# Fitting an antibody to the ribosomal silencing factor RsfS

The binding site on RsfS from Opitutae poses a mixed chemical problem. Aromatic and aliphatic side chains, which favor burial, lie among acidic groups and loop backbone, which need polar partners once water is displaced. The binder is an antibody Fv. All structures and binding effects described here are predicted by computation, not measured in a laboratory.

Target sequence: MSTEPNVELNGEELLALCCKTLDDAKAEDIVALDVRETSSITNYLVLASGLAEAHLRALRRDLDKALKNHKVKILGVDEGEFSGWAVVDAFDIMIHLFSQETRDTYKLESLWKDAVPVDVEKLLAR

Starting design: VH: EVQLQQSGPELVRPGASMKISCKASGYDFIFDYINWVKQSHGKNLEWIGLILLIAGSTSYNQKFKGKATLTVDKSSSTAYMELLSLTSEDSAVYYCARGPSILGLKLDLYYWGQGTTLTVSS VL: QAVVTQESALTTSPGETVTLTCRSSTGAVTKAKSANWVQEKPDHLFTGLIGGTSNRIPGVPARFSGSLIGDKAALTITGAQTEDEAIYFCALHNNRRFVFGGGTKLTVL

Modelled complex:
Amino acid sequence: MSTEPNVELNGEELLALCCKTLDDAKAEDIVALDVRETSSITNYLVLASGLAEAHLRALRRDLDKALKNHKVKILGVDEGEFSGWAVVDAFDIMIHLFSQETRDTYKLESLWKDAVPVDVEKLLAR
Amino acid sequence: EVQLQQSGPELVRPGASMKISCKASGYDFIFDYINWVKQSHGKNLEWIGLILLIAGSTSYNQKFKGKATLTVDKSSSTAYMELLSLTSEDSAVYYCARGPSILGLKLDLYYWGQGTTLTVSS
Amino acid sequence: QAVVTQESALTTSPGETVTLTCRSSTGAVTKAKSANWVQEKPDHLFTGLIGGTSNRIPGVPARFSGSLIGDKAALTITGAQTEDEAIYFCALHNNRRFVFGGGTKLTVL
Repeated sequence: MSTEPNVELNGEELLALCCKTLDDAKAEDIVALDVRETSSITNYLVLASGLAEAHLRALRRDLDKALKNHKVKILGVDEGEFSGWAVVDAFDIMIHLFSQETRDTYKLESLWKDAVPVDVEKLLAR
Repeated sequence: EVQLQQSGPELVRPGASMKISCKASGYDFIFDYINWVKQSHGKNLEWIGLILLIAGSTSYNQKFKGKATLTVDKSSSTAYMELLSLTSEDSAVYYCARGPSILGLKLDLYYWGQGTTLTVSS
Repeated sequence: QAVVTQESALTTSPGETVTLTCRSSTGAVTKAKSANWVQEKPDHLFTGLIGGTSNRIPGVPARFSGSLIGDKAALTITGAQTEDEAIYFCALHNNRRFVFGGGTKLTVL
């Protein structure tokens, strides 16, 4: 939490940071997944819903700020037109933000059913 | 059904820059990484880098940092590779390649473009 | 930098079983899902065969299989056919970076 140099967040700390940032910003249906055994490109996934495109944009900005404040490098952020789906790629974690309509259409959780769910309520209680 | 269509062959002078395109079709969304590969004379393959189409994030082979720049136009489902400060050593066939249509949990080389021949000549 | 090594050439006959191998200079192929196998036919026709070390791409004939054998990735062709004459590349990835092997020229006589 301090500005101490050279301290890197571990996986649970990174998940907690992202989930708390989203929860504080009123994202809905936050899901965290451990994909270390099923993915070759990242370690964790977070999915969340926003109420509108403006809300998705605010969620993305809040994540960007939180990650940068903790010296987590962001590899990519969707900055273009909004289609009800935004992605934040921070290498060890990827965050997918959806309108509810888009989330219901693509049902990405079912595609990732082999991932290990992480207890978000426990993360948020810290 | 899944197709990667690359731009046509190019003949360029040393010192110029050029951009190769790779347009994806046949899927509902572009969620894969587009990989770029160089095939030199003698048929050796070198991986240049990749770009995740939805987020624009990249990874590069160190050898090609400063030589290649990868970008994407999401509205047209088109990935681009720009090659800078061309020399005769850049003459090769360049390919784009992608994995499956479902979100980049895996990094695979399933589908390949037809190749773009670049000739750097005075 | 990792070097990925493959046999330079192998010869087989129609109906025979042949195994191509792929080894990393940095040690064993330890990520079970890191290996890709790609076929090159004339003229520069590239087709993916195997991803994730053992996952056959839809449409690829069942005679192609991928596995780990000891510290190497392997492509096995069970019952080789004359149309399988091609160059086969292995690609290994780690941390979102691929390294290609030098390719194996398979001749089917």

Numbering is sequential along each chain rather than by an antibody convention. Binder residues are marked heavy or light, and all others belong to the target. Each candidate is built on the current lead, initially the starting design, and compared with it.

## Heavy Y33M/K106L, light H93L

Heavy Y33 rests against target I41. Heavy K106 grazes T38, S40 and I41, and light H93 grazes S40. Predicted affinity goes down with these swaps, so the lead stands.

Heavy M33 keeps the I41 contact and light L93 gains a backbone hydrogen bond to S40. However, the binder moves, and backbone bonds from heavy A55 to V77 and heavy L105 to S40 disappear, which may outweigh the gain.

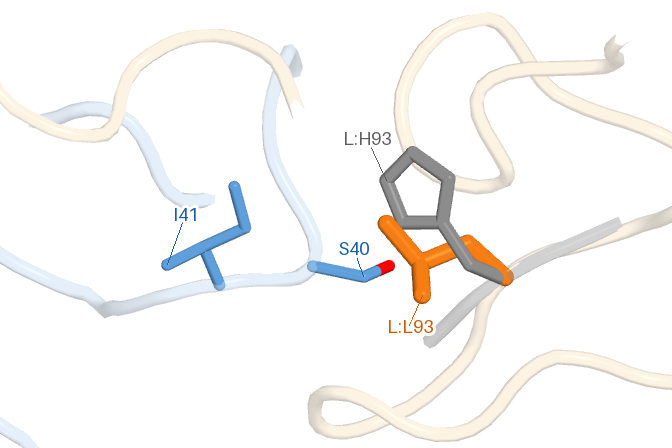
Light H93L beside target S40 and I41, with the old binder overlaid on the new pose, the old side chain gray, the new orange and the target blue. Each close-up shows one of several predicted models, with close polar atoms joined by dashes; the text counts only contacts that most of the models share.

## Light N95R/R96F

In CDR-L3, light N95 touches target F91. Light R96 lies against I41 and F91, hydrogen-bonds to the I41 backbone and forms a salt bridge with D89. Adding these swaps should make binding much weaker, and neither is kept.

Light R95 gains a salt bridge with D92, but light F96 only brushes D89, and the binder repositions. Phenylalanine can supply neither arginine's charge nor its hydrogen bonds, a likely cause of the loss.

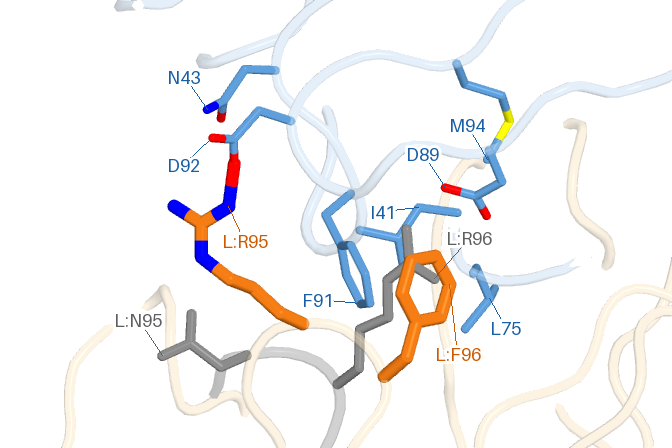
Light N95R/R96F near target I41, D89, F91 and D92.

## Heavy L107V, light R96K

Heavy L107, in CDR-H3, bonds to target S40 through its backbone, while light R96 links D89 to the I41 backbone. With these swaps present, the modelled hold loosens sharply, and the lead stays.

Light K96 preserves the salt bridge but loses the I41 hydrogen bond, and heavy V107 trades its S40 bond for contact with I41. Charge alone may be insufficient, although either swap could be responsible.

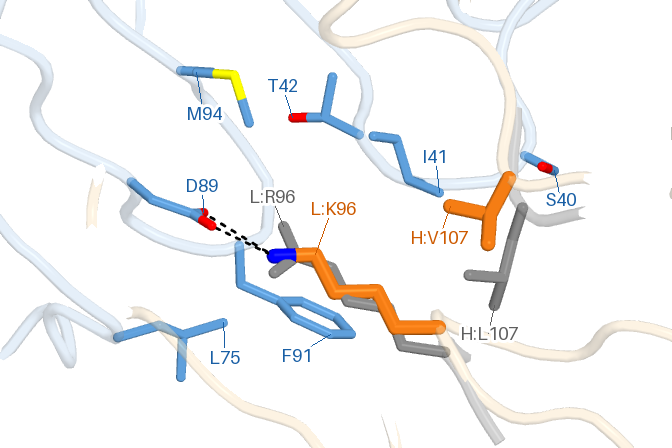
Heavy L107V and light R96K near target S40, I41 and D89.

## Heavy F31Y/L107N

Heavy F31, in CDR-H1, lies against target W85, and heavy L107 bonds to S40. There is reason to expect weaker binding from this pair, so it is dropped.

Heavy Y31 still meets W85, but heavy N107 disengages, and nearby heavy L105 loses its backbone bonds to S39 and S40. A disturbed CDR-H3 is a plausible explanation.

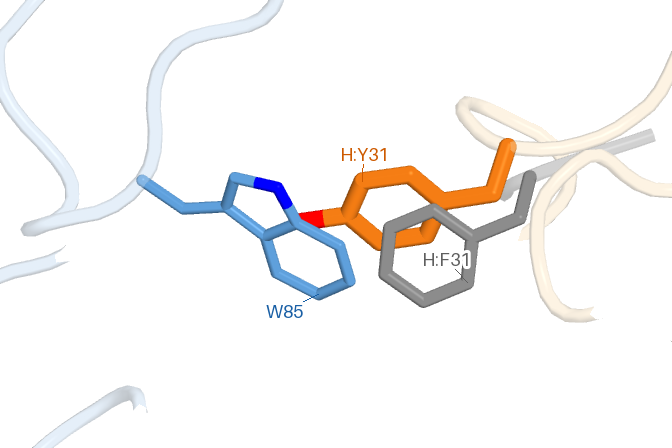
Heavy F31Y against target W85.

## Heavy Y33H/I102Y, light N95R

Heavy Y33 touches target I41, heavy I102 skims L111, and light N95 touches F91. In predicted binding, this candidate improves on the current lead, and all its swaps carry forward.

Light R95 retains F91 and pairs with D92, this time with light R96 still present. Neither heavy H33 nor heavy Y102 makes a lasting contact. The added charge pair is the most visible explanation, but it is not tested alone.

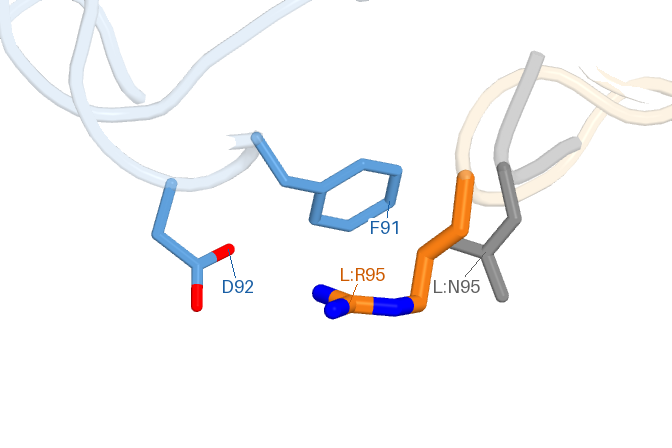
Light N95R beside target F91 and D92.

## Heavy I54Y/S57K

In CDR-H2, heavy I54 covers target W85 and V87, while heavy S57 touches L75 and hydrogen-bonds to D89. Computed affinity falls steeply, and both swaps are discarded.

Heavy Y54 reaches only W85, and heavy K57 finds no stable partner. The binder shifts, breaking the salt bridge between heavy K74 and D78. These strands probably suit compact side chains.

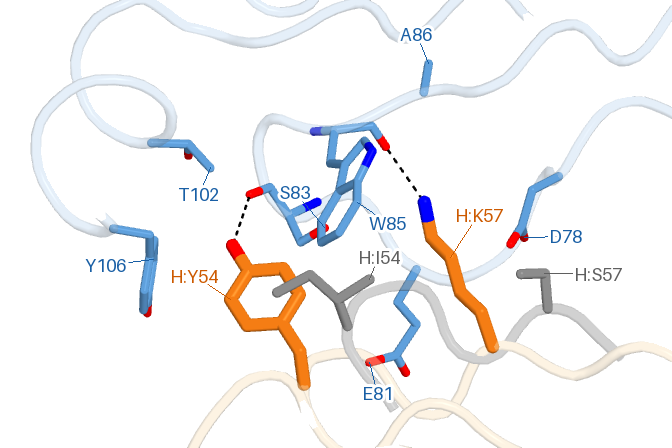
Heavy I54Y/S57K near target D78, S83 and W85, with the old binder overlaid on the new pose.

## Heavy A55D, light R95M

Heavy A55 sits lightly over target G76, V77, D78, V87 and D89. Light R95 touches F91 and pairs with D92. These swaps should weaken binding, leaving the lead unchanged.

Heavy D55 brings negative charge close to D89, probably causing repulsion. Light M95 spreads over I41, T42, N43 and F91 but forfeits the salt bridge, and heavy K74 releases D78.

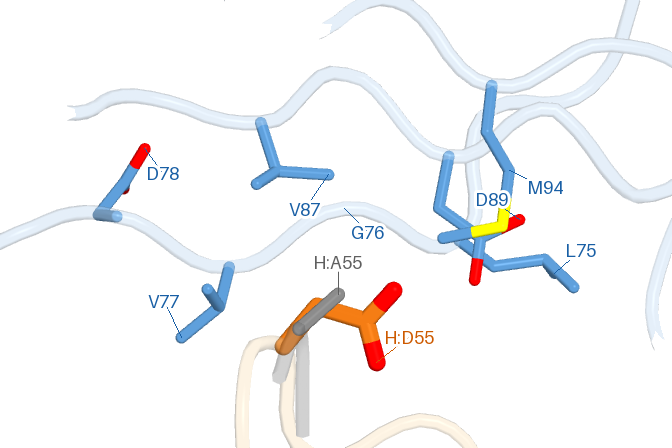
Heavy A55D near target G76, D78 and D89.

## Heavy I54L/L107E, light R96Y

Heavy I54 covers target W85 and V87, and heavy L107 engages S40 and I41. Light R96 pairs with D89 and bonds to the I41 and F91 backbones. Provided these swaps are present, the hold is predicted to loosen greatly, so none is retained.

The binder settles differently. Heavy L54 exchanges V87 for S83, heavy E107 loses contact, and light Y96 offers only an uncharged hydrogen bond to D89. Any of these losses could contribute.

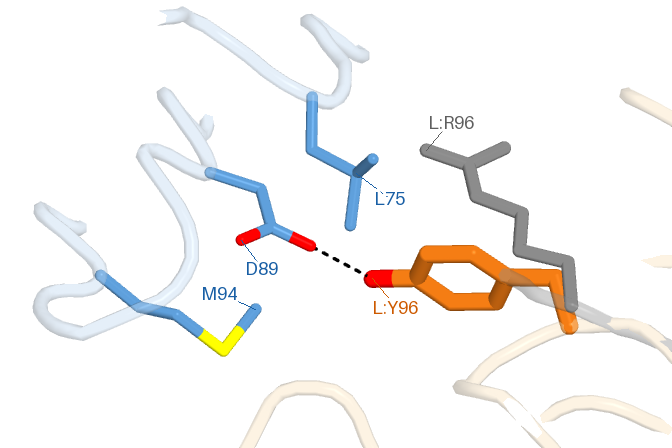
Light R96Y near target L75, D89 and M94, with the old binder overlaid on the new pose.

## Heavy L103F, light R96K

Heavy L103 lies against target L111 and W112, with a backbone bond to W112. Light R96 joins D89, I41 and F91. Much weaker binding is expected, and the lead is kept.

The binding geometry changes, with heavy F103 moving to W85, Y106 and L108. Light K96 keeps D89 but loses the bonds to I41 and F91, suggesting that lysine cannot match the reach of arginine's branched guanidinium group.

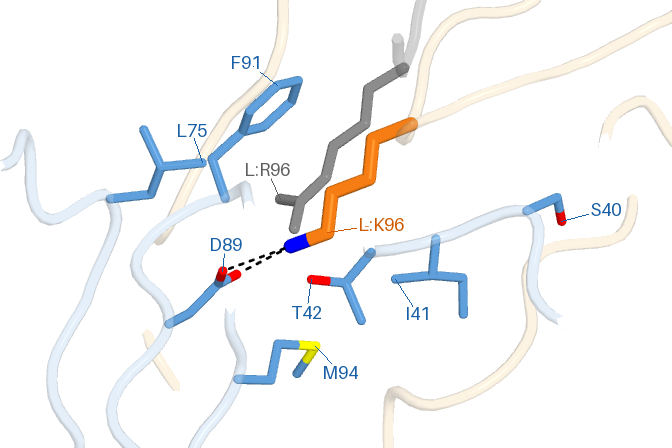
Light R96K near target S40, I41, D89 and F91.

## Heavy L103F, light R95M

Heavy L103 again starts against target L111 and W112, and light R95 against F91 and D92. In predicted binding, this candidate is neither a gain nor a loss, so the lead remains.

Heavy F103 contacts Y106, L108 and L111 and keeps the W112 bond. Light M95 exchanges its salt bridge for broader packing. Unless their effects cancel, both swaps are tolerated, which points to light R96K and heavy A55D as the liabilities in the earlier pairings.

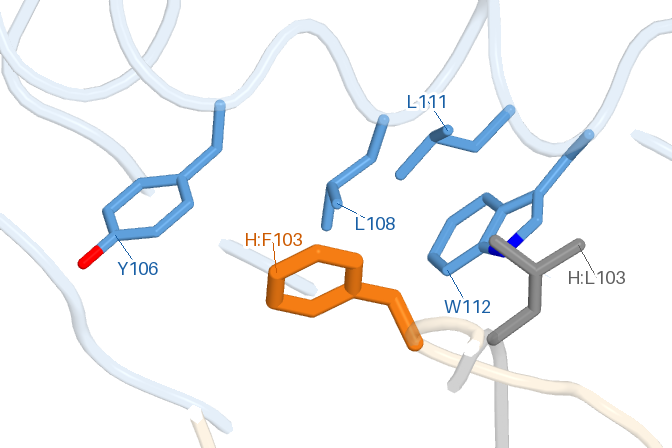
Heavy L103F among target Y106, L108, L111 and W112.

## Heavy S57N/L103I/L107I

Heavy S57 meets target L75 and D89, heavy L103 meets L111 and W112, and heavy L107 meets S40 and I41. Predicted affinity drops sharply, and the swaps are set aside.

The hydrogen bonds at these positions survive. Heavy N57 moves from L75 to G76, and heavy I103 from L111 to W85 and L108. Such modest changes do not explain so large a decline.

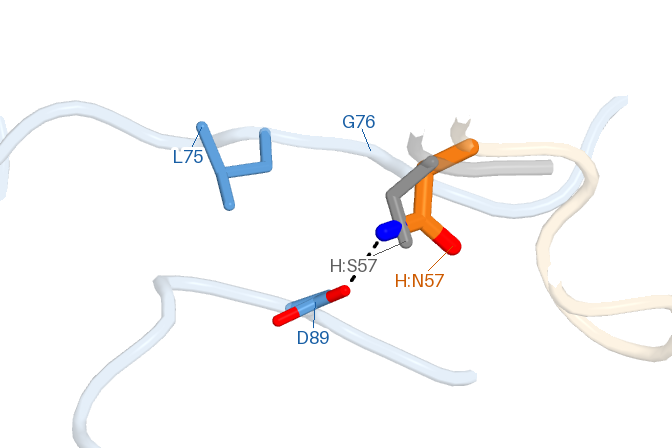
Heavy S57N near target L75, G76 and D89.

## Heavy S101L/L103P

Heavy S101 has no consistent target partner, while heavy L103 engages L111 and W112. Adding these swaps should make binding tighter, and the candidate becomes the current lead.

Heavy L101 reaches I41, and heavy P103 retains L111 and the backbone bond to W112. Between them, heavy Y102 now contacts and hydrogen-bonds to H96. Leucine may bury more nonpolar surface while proline steadies the loop, though their contributions cannot be separated.

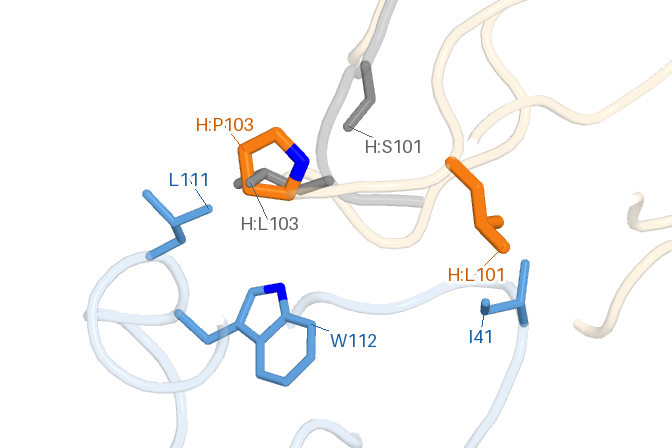
Heavy S101L/L103P near target I41, L111 and W112.

## Heavy H33Y/A55T

Heavy H33 has no persistent target contact. Heavy A55 lies against G76 and shares a backbone hydrogen bond with V77. With these swaps, the modelled hold loosens greatly, so the lead stays.

Heavy Y33 also lacks a partner. Heavy T55 gains V87 but loses the V77 bond, perhaps because its branched side chain prevents close approach. CDR-H3 also gives up contacts with T38, L108 and L111.

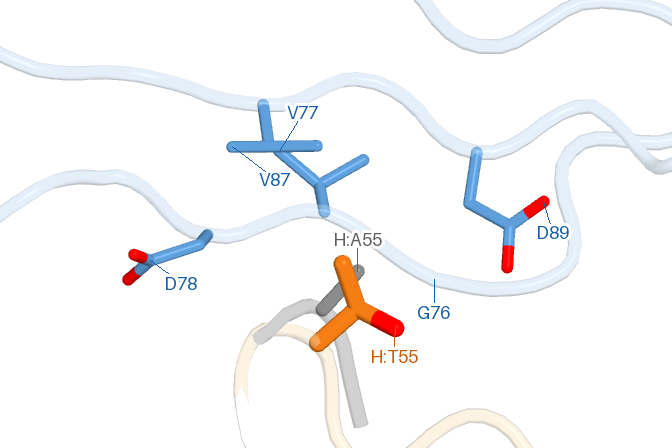
Heavy A55T near target G76, V77 and V87.

## Heavy H33Y/G104L

Heavy H33 is unengaged, and heavy G104 just reaches target T38. There is reason to expect weaker binding, and neither swap carries forward.

Heavy Y33 stays unengaged and heavy L104 only skims I41 and W112. Meanwhile, heavy L101 leaves I41 and heavy Y102 loses its H96 bond. Replacing glycine may distort the loop, although the shared heavy H33Y could also contribute.

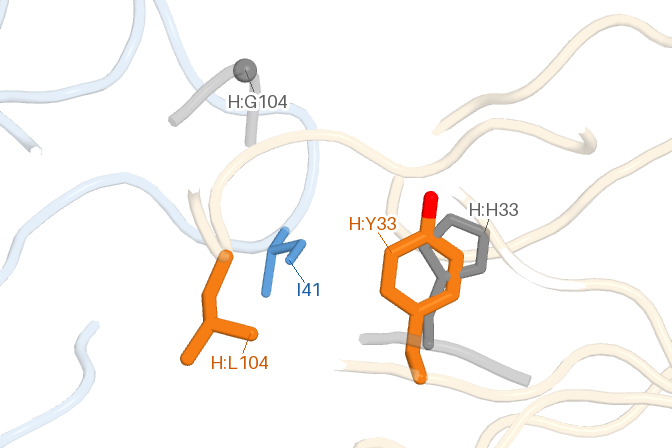
Heavy H33Y/G104L near target I41, with the old binder overlaid on the new pose.

## The final design

The best design carries heavy Y33H/S101L/I102Y/L103P and light N95R. It is predicted to bind far better than the start, and its interface is modelled with confidence.

Final sequence: VH: EVQLQQSGPELVRPGASMKISCKASGYDFIFDHINWVKQSHGKNLEWIGLILLIAGSTSYNQKFKGKATLTVDKSSSTAYMELLSLTSEDSAVYYCARGPLYPGLKLDLYYWGQGTTLTVSS VL: QAVVTQESALTTSPGETVTLTCRSSTGAVTKAKSANWVQEKPDHLFTGLIGGTSNRIPGVPARFSGSLIGDKAALTITGAQTEDEAIYFCALHNRRRFVFGGGTKLTVL

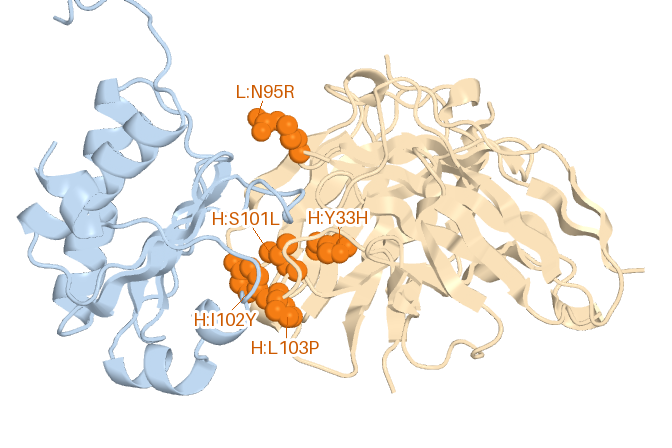
The final complex, with the target pale blue, the binder pale orange and side chains that differ from the start as orange spheres.

## What RsfS wants from a binder

The predictions favor arginine at light 96, where it pairs with target D89 and bonds to the neighboring loop backbone. Every candidate replacing it, even with lysine, fares much worse. Light 95 appears more flexible, accepting arginine for D92 or methionine for packing.

Along the target strands, the predictions favor heavy F31 and heavy I54 against W85, a small alanine at heavy 55 and a short hydrogen-bonding serine at heavy 57. Extra bulk in CDR-H2 and negative charge near D89 are best avoided.

In CDR-H3, the favored arrangement places leucines at heavy 101, 105 and 107 around I41, tyrosine at heavy 102 against H96, and proline at heavy 103 against L111, followed by glycine. Heavy 107 is best left alone, since every candidate changing it loses ground in the models. New side-chain contacts that cost backbone bonds to target S39, S40 or V77 generally appear a poor trade.